# Mutating a nanobody against a Xanthomonadaceae DUF3024 protein

The target was a DUF3024 domain-containing protein from Xanthomonadaceae.

Target sequence: MIDSEELHATLRKALEDTSQVFTGHVQDADAYIAQGKDHLLAHVLDPPVLAVAVPNDHARSCKVTIDRLEGYALANSESYWLLYCPEDRLFWLAWGSDPLNLSLSGFSGTDALEVWLC

Starting nanobody, numbered sequentially rather than by an antibody scheme: QVQLQESGGGLEQPGGSLRLSCATSGVNIDVISKGWYRQAPGKQRELVATFKLEVLIKYADFVEGRFTISRDNAKNTVYLQMNGLRPEDTAVYYCHAEVIDLDVNERLDYWGQGTQVTVSS

Co-folded model of the target and the binder:
């Protein structure tokens, strides 16, 4: 079990580099990034919760190679989840109502905000 | 089944205003993005404005501050207030939604039937 403070620190560190966030069609990229960070931080789970997710049919057709994610949900808005997988050290976007039964979107990366805004 | 119902198009003079509405309905869905695209004859469909995650707004460059997207969550409705209309805004405007279908936990895109906006030259 990873300590809650360590998980939150991992997220905060990742938010220091938002260079992968797509800002096309955005009139003020800095404001958009700031709004996205504020939204993610307003939805951070304290404490984080255990999460289990598997690729759905669409993600498998996009050549996602992970069969099953066992990790942590760091943020959640309704059916929209930001997960962290300690094994690959990536953030993943996932969907569902139950953190122990989520579907992976197939999108992952080291830029947590990029994943959250995908 | 997700349905998008658009309304509010019509004929206007240059400098005029129109307000488009798009209501979303469906069971066991979570709407994560809604917005508007447009398509003029002979052109590709292009982004006009979109909401994502309740607060993140994008506008196409050609909007130039003339259009404002807004929403009413209680009615599952998004609006596009179009001011300062120009003849080049003439197009069919399509509502677009990204939803999570909670029966299959998949992100799906839905399009409305389109509403015609015509700005006289």
């Amino acid at each position: 079990m990873i300590d809650s403070e360590e998980l939150h620190a991992t997220l905060r560190k990742a938010l220091e580099d938002t260079s992968q966030v797509f800002t096309g069609h955005v009139q003020d990229a800095d404001a958009y990034i700031a709004q996205g960070k504020d939204h993610l931080l307003a939805h951070v789970l304290d404490p984080p919760v255990l999460a289990v997710a598997v690729p759905n049919d669409h993600a498998r057709s996009c050549k996602v190679t992970i069969d099953r994610l066992e990790g942590y949900a760091l943020a959640n808005s309704e059916s929209y989840w930001l997960l962290y997988c300690p094994e690959d050290r990536l953030f993943w976007l996932a969907w569902g109502s139950d953190p122990l039964n989520l579907s992976l979107s197939g999108f992952s990366g080291t830029d947590a905000l990029e994943v959250w805004l995908c | 089944q997700v349905q998008l119902q658009e309304s509010g198009g019509g004929l206007e003079q240059p400098g005029g205003s129109l307000r488009l509405s798009c209501a979303t309905s469906g069971v066991n869905i979570d709407v994560i993005s809604k917005g508007w695209y447009r398509q003029a004859p002979g052109k590709q469909r292009e982004l006009v404005a979109t909401f994502k995650l309740e607060v993140l707004i994008k506008y196409a460059d050609f909007v130039e501050g003339r259009f404002t997207i807004s929403r009413d969550n209680a009615k599952n409705t998004v609006y596009l207030q179009m001011n300062g209309l120009r003849p080049e805004d003439t197009a069919v405007y399509y509502c677009h939604a990204e939803v999570i279908d909670l029966d299959v936990n998949e992100r799906l895109d839905y399009w409305g039937q389109g509403t015609q906006v015509t700005v006289s030259s």

Every structure and effect below came from computer prediction, with nothing measured in a lab.

## 1. Leu53 to Arg, Tyr59 to Lys

The first mutant changed two CDR2 residues. Leu53 had packed against the target's His39, Tyr80 and Trp116, with a backbone hydrogen bond to His39, while Tyr59 had bonded backbone to backbone with the target's His25.

Under these mutations, predicted affinity fell sharply, and the starting sequence remained the working design. No reliable binding mode emerged. Forcing a charged arginine among aromatic rings may have been costly, but the two mutations could not be judged separately.

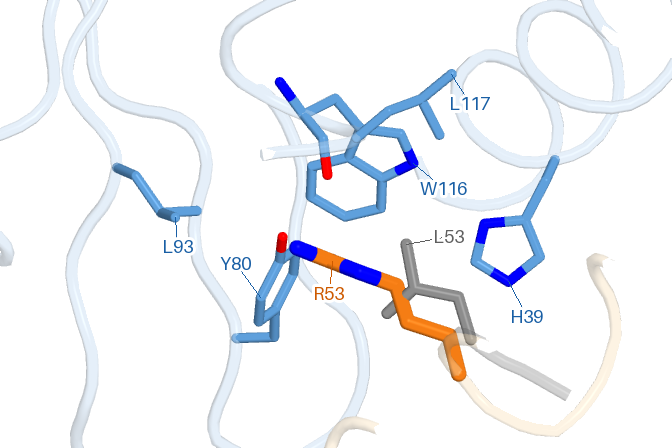
Leu53 to Arg, overlaid on the starting pose near target His39, Tyr80 and Trp116, with the old side chain gray, the new one orange and target residues blue. These views use one predicted model apiece and draw its polar contacts as dashes; the discussion ignores those that don't recur across predictions.

## 2. Ile100 to Phe

Ile100, in CDR3, had rested against Trp95 on a target strand.

With phenylalanine there, the binder was predicted to grip far worse, so the mutation was dropped. The complex could not be modelled with confidence. Both side chains are hydrophobic, which suggested a shape problem: the larger, rigid ring may not have fitted beside the tryptophan.

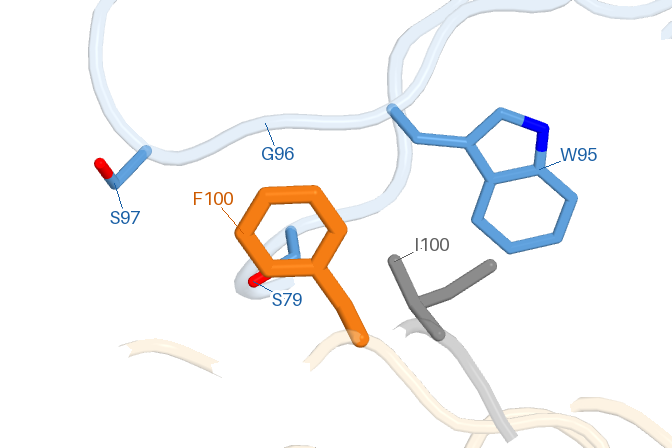
Ile100 to Phe, with target Ser79, Trp95, Gly96 and Ser97.

## 3. Leu56 to Ile

Leu56, in CDR2, had lain against the target's helical residues Tyr32, Gln35, Gly36 and Leu117.

The mutation tightened the predicted grip, and this mutant became the working design. Ile56 kept the first three partners and traded Leu117 for His39. Nearby, binder Lys52 picked up target Leu117, and the backbones of binder Ile57 and Tyr59 bonded to target Gln35 and Gln27, respectively, although framework Leu47 left target His25. Isoleucine branches closer to the backbone than leucine, which probably seated CDR2 better along the helix.

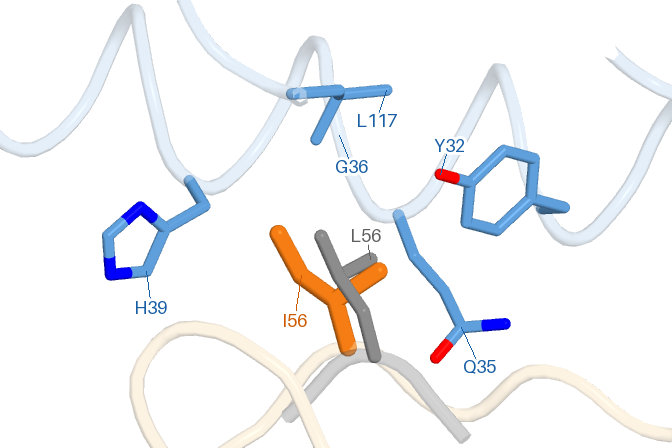
Leu56 to Ile, with target Tyr32, Gln35, Gly36, His39 and Leu117.

## 4. Ile57 to Thr, Asn105 to Tyr, Arg107 to Glu

In CDR2, Ile57 had made a backbone hydrogen bond to target Gln35. In CDR3, Asn105 had touched target Trp95 and Gly96 and bonded through its backbone to Ser103, while Arg107 had also leaned on Trp95.

Together, the mutations made the binder stickier in the prediction, and all three were carried forward. Thr57 added a side-chain hydrogen bond to Gln35. Tyr105 still covered Trp95 and Gly96, its backbone now bonding to target Asn56, and Glu107 stayed on Trp95. Binder Ile32 also reached that tryptophan. The new hydroxyl at 57 and the broader surface at 105 were both plausible contributors, but neither was tested alone.

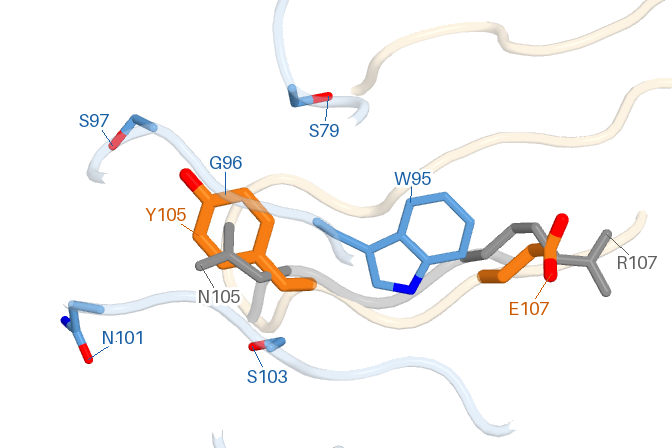
Asn105 to Tyr and Arg107 to Glu, with target Trp95, Gly96 and Ser103.

## 5. Val55 to Thr, Lys58 to Leu

Both positions lay in CDR2. Val55 had contacted target His39, and Lys58 had stretched across target Val26 and Tyr32.

Predicted binding improved, and the pair joined the working design. Thr55 only grazed Gln35 and His39, while Leu58 kept both of the lysine's partners. Binder Lys52 gained a hydrogen bond to target Tyr32 but lost its bond to Cys118, and both it and Ile56 stopped packing against target Leu117. Leucine may have suited the greasy Val26 and Tyr32 patch better than a charged residue, though the credit belonged to the pair.

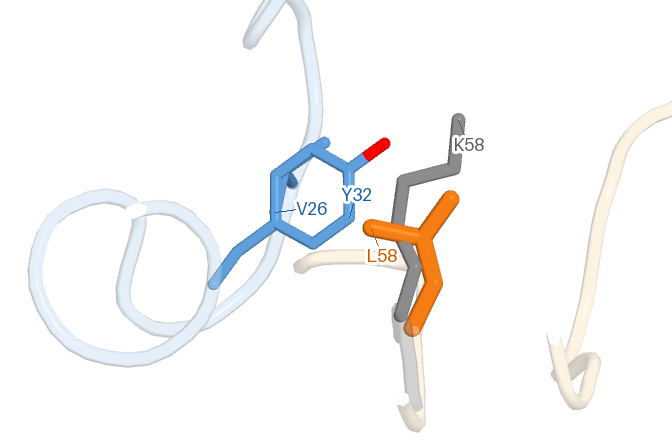
Lys58 to Leu, with target Val26 and Tyr32.

## 6. Lys34 to Leu, Glu98 to Arg, Val104 to Thr

Lys34 in CDR1 and Glu98 in CDR3 had made no lasting contact with the target. Val104, also in CDR3, had just brushed target Ser103.

Under these mutations, computed affinity hardly moved, and the working design stood. Arg98 formed a hydrogen bond to the backbone of the target's last residue, Cys118, while Leu34 and Thr104 stayed clear. A bond at an exposed edge competes with water, which may be why it brought no net gain.

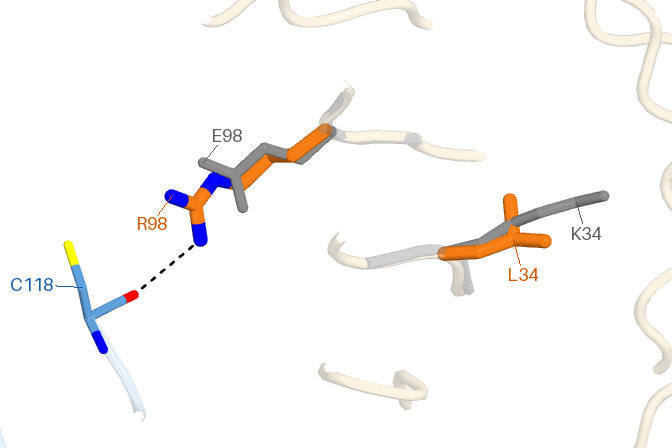
Glu98 to Arg and Lys34 to Leu, with target Cys118.

## 7. Ile56 to Leu, Thr57 to Val, Leu58 to Lys

In this stretch of CDR2, Ile56 had packed against target Tyr32, Gln35, Gly36 and His39. Thr57 had bonded to Gln35 through both backbone and side chain, and Leu58 had covered Val26 and Tyr32.

With these mutations, the modelled binder gripped worse, and none was kept. Leu56 held only Gln35 and Gly36. Val57, lacking a hydroxyl, lost both bonds, while Lys58 retained the leucine's partners. Binder Lys52 let go of target Tyr32, and framework Glu64 and Gly65 released target Gln27. The whole segment seemed to sit less snugly, with no single cause isolated.

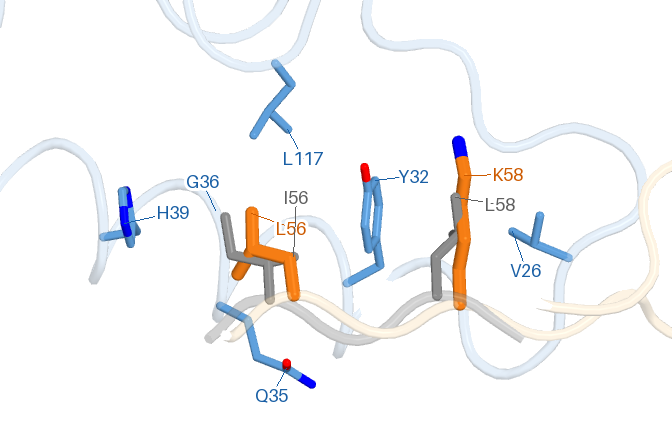
Ile56 to Leu and Leu58 to Lys, with target Val26, Tyr32, Gln35, Gly36 and His39.

## 8. Val31 to Ile, Glu98 to Arg

Neither Val31 in CDR1 nor Glu98 in CDR3 had touched the target consistently.

The mutations left the predicted grip about as it was and were not adopted. Ile31 remained out of contact, and Arg98 merely skimmed target His58 and Cys118. Both apparently sat too far out to matter.

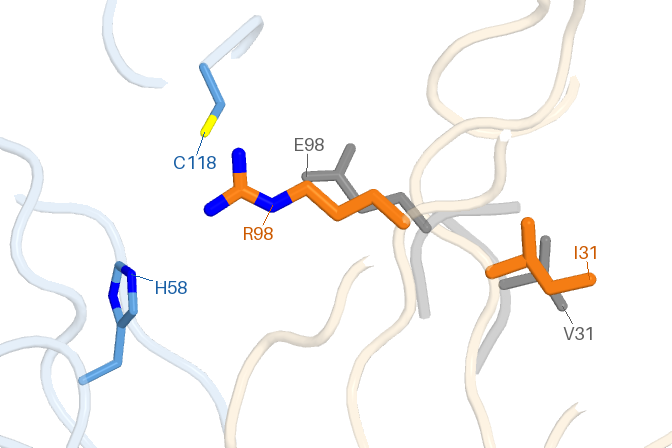
Glu98 to Arg and Val31 to Ile, with target His58 and Cys118.

## 9. Ile29 to Val, Glu98 to Arg

This mutant paired the same charge reversal at 98 with a trim of Ile29, another CDR1 residue with no regular target partner.

In the prediction, the binder was no more or less sticky, so the working design was unchanged. Val29 stayed off the target, Arg98 brushed target Phe107 and Cys118, and binder Ile100 picked up target Ser79. The arginine's shifting contacts across mutants suggested that it had no well-defined site.

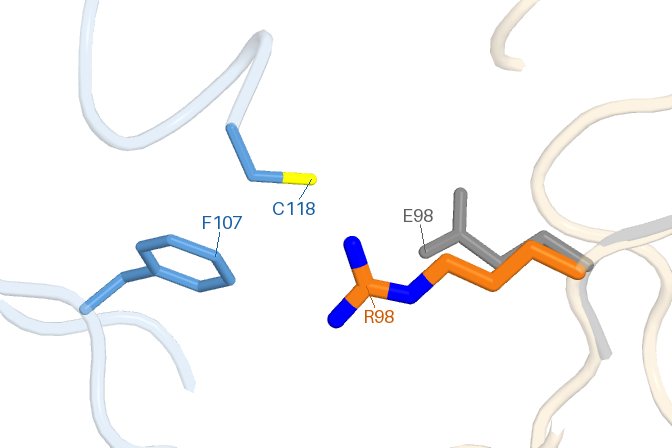
Glu98 to Arg, with target Phe107 and Cys118.

## 10. Asp30 to Ser, Val104 to Thr

Asp30, in CDR1, had hydrogen-bonded to the side chain and backbone of target Ser79, while sitting near the like-charged Glu78. Val104, in CDR3, had lightly touched target Ser103.

Predicted binding was preserved without improving, and the pair was set aside. Ser30 lost the bonds and only grazed Glu78, while Thr104 behaved like the valine. Relief from charge repulsion may have offset the lost hydrogen bonds.

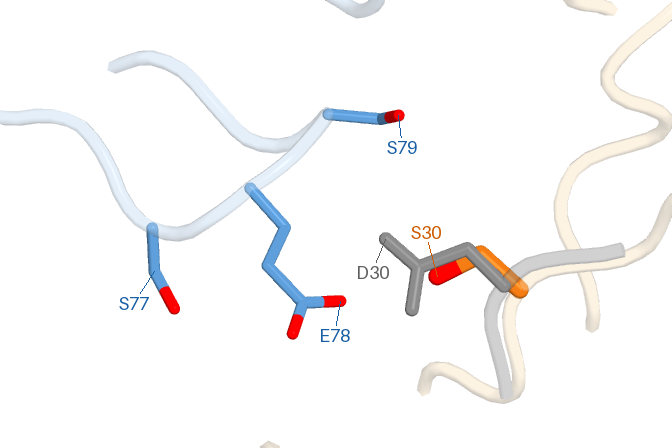
Asp30 to Ser, with target Ser77, Glu78 and Ser79.

## 11. Leu102 to Arg

Leu102, in CDR3, had made only glancing contact with Ser79 in a target loop.

Under this mutation, predicted affinity stayed about level, and the working design kept leucine. Arg102 found no stable partner, while binder Tyr105 came to rest against Ser79. The position was probably exposed enough to accept either a greasy or a charged side chain.

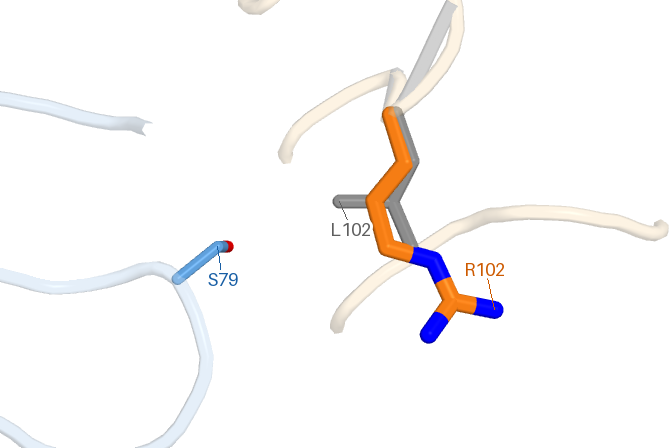
Leu102 to Arg, with target Ser79.

## 12. Tyr59 to Asn

In the working design, CDR2's Tyr59 had packed against target Gln27 and shared a backbone-to-backbone hydrogen bond with it.

With asparagine, the binder was expected to grip about the same, and tyrosine was retained. Asn59 kept the backbone bond but not the packing. Binder Thr57 lost its side-chain bond to target Gln35, and Glu64 and Gly65 lost theirs from the backbone to Gln27. The ring looked dispensable, though the contacts did not explain why these losses cost so little.

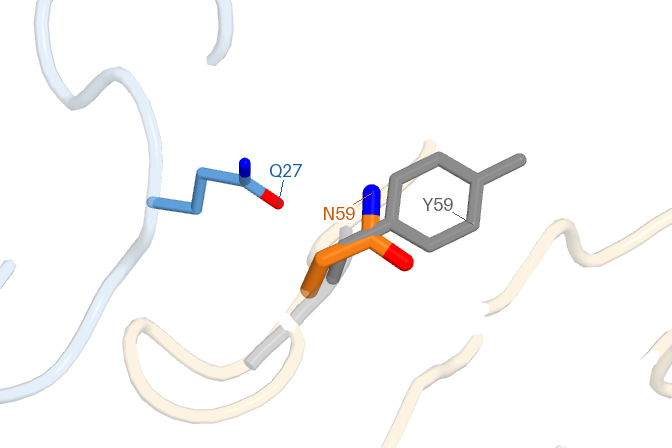
Tyr59 to Asn, with target Gln27.

## 13. Tyr59 to Arg

This mutant again replaced the tyrosine that had lain against target Gln27 and bonded to its backbone.

The predicted grip loosened, so the mutation was discarded. Arg59 kept the backbone bond, and binder Glu106 gained a bond to target Asn56. However, framework Asp61 came off target His25, and binder Lys52 lost its bond to Tyr32. Since asparagine had been tolerated, arginine's length or charge was a likelier cause than the missing ring.

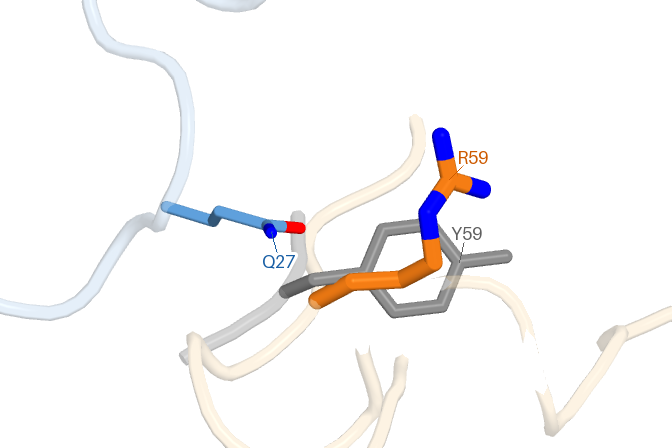
Tyr59 to Arg, with target Gln27.

## 14. Ile56 to Leu

Here the only change was to Ile56, which had sat along the target helix against Tyr32, Gln35, Gly36 and His39.

Leucine made the modelled binder less sticky, and isoleucine stayed. Leu56 reached only Gln35 and Gly36. Binder Lys52 lost its bond to target Tyr32, Thr57 its backbone bond to Gln35, and Ile32 its packing on Tyr80. This mirrored mutant 3 and could account for much of mutant 7's decline. Because the two residues are isomers, the difference most likely lay in their branching.

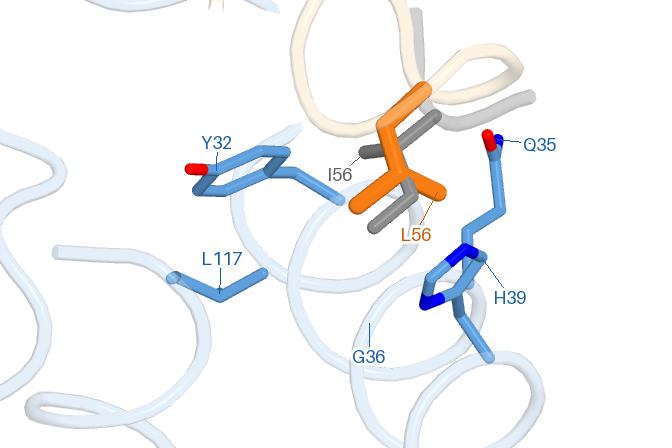
Ile56 to Leu, with target Tyr32, Gln35, Gly36, His39 and Leu117.

## 15. Leu53 to Met

Leu53, in CDR2, had nestled among target His39, Tyr80 and Trp116, its backbone bonded to His39.

Predicted binding was essentially preserved, and the working design did not change. Met53 kept all those contacts and also reached target Leu117. A flexible, nonpolar side chain of similar size apparently filled the site equally well.

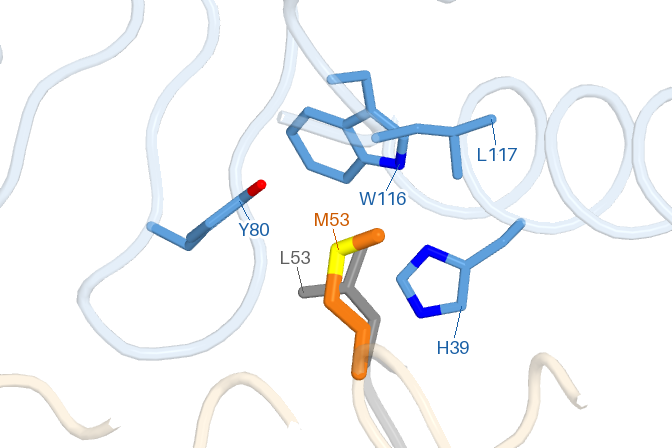
Leu53 to Met, with target His39, Tyr80, Trp116 and Leu117.

## 16. Leu53 to Tyr, Tyr59 to Gln, Tyr105 to His

Leu53 had occupied the target's His39, Tyr80 and Trp116 site, and Tyr59 had held target Gln27. In CDR3, Tyr105 had covered target Trp95 and Gly96, with a backbone bond to Asn56.

Under these mutations, predicted affinity dropped steeply, and none was carried forward. The model gave no trustworthy placement for the binder. Tyrosine may have been too bulky for a site that accepted leucine and methionine, but the other two mutations could also have contributed.

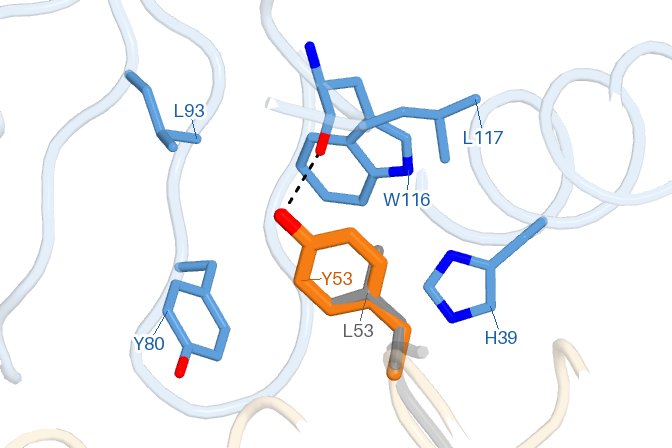
Leu53 to Tyr, with target His39, Tyr80, Leu93, Trp116 and Leu117.

## The best design and what the target wanted

Mutant 5 was the best overall, with far better predicted binding than the start and a confidently modelled interface. It carried Val55 to Thr, Leu56 to Ile, Ile57 to Thr, Lys58 to Leu, Asn105 to Tyr and Arg107 to Glu.

Final sequence: QVQLQESGGGLEQPGGSLRLSCATSGVNIDVISKGWYRQAPGKQRELVATFKLETITLYADFVEGRFTISRDNAKNTVYLQMNGLRPEDTAVYYCHAEVIDLDVYEELDYWGQGTQVTVSS

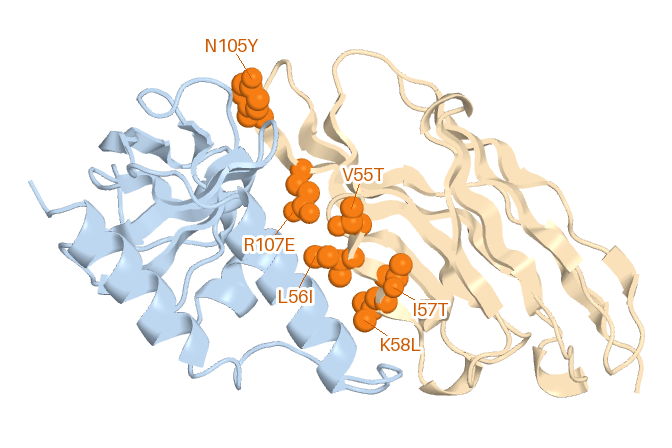
The whole final complex, with the target pale blue, the binder pale orange and side chains that differ from the start shown as orange spheres.

The predictions favored a CDR2 fitted closely to the target helix running through Tyr32 to His39. The clearest preference was for isoleucine over leucine at binder position 56. Position 53 suited a medium-sized nonpolar residue, leucine or methionine, against target His39, Tyr80 and Trp116. A hydroxyl at 57 for target Gln35 and leucine at 58 for Val26 and Tyr32 also looked useful, though both arrived with other mutations. Position 59 bonded through its backbone to target Gln27 and accepted tyrosine or asparagine.

The other anchor was target Trp95, surrounded by binder Ile32, Ile100, Tyr105 and Glu107. There the predictions favored keeping the compact isoleucine at 100, while tyrosine at 105 and glutamate at 107 were supported only as part of a group.

The changes tried at binder positions 29, 30, 31, 34, 98, 102 and 104 offered no predicted gain. The predictions argued against phenylalanine at 100, leucine at 56 and arginine at 59, and, less certainly because they came only in combinations, against arginine or tyrosine at 53.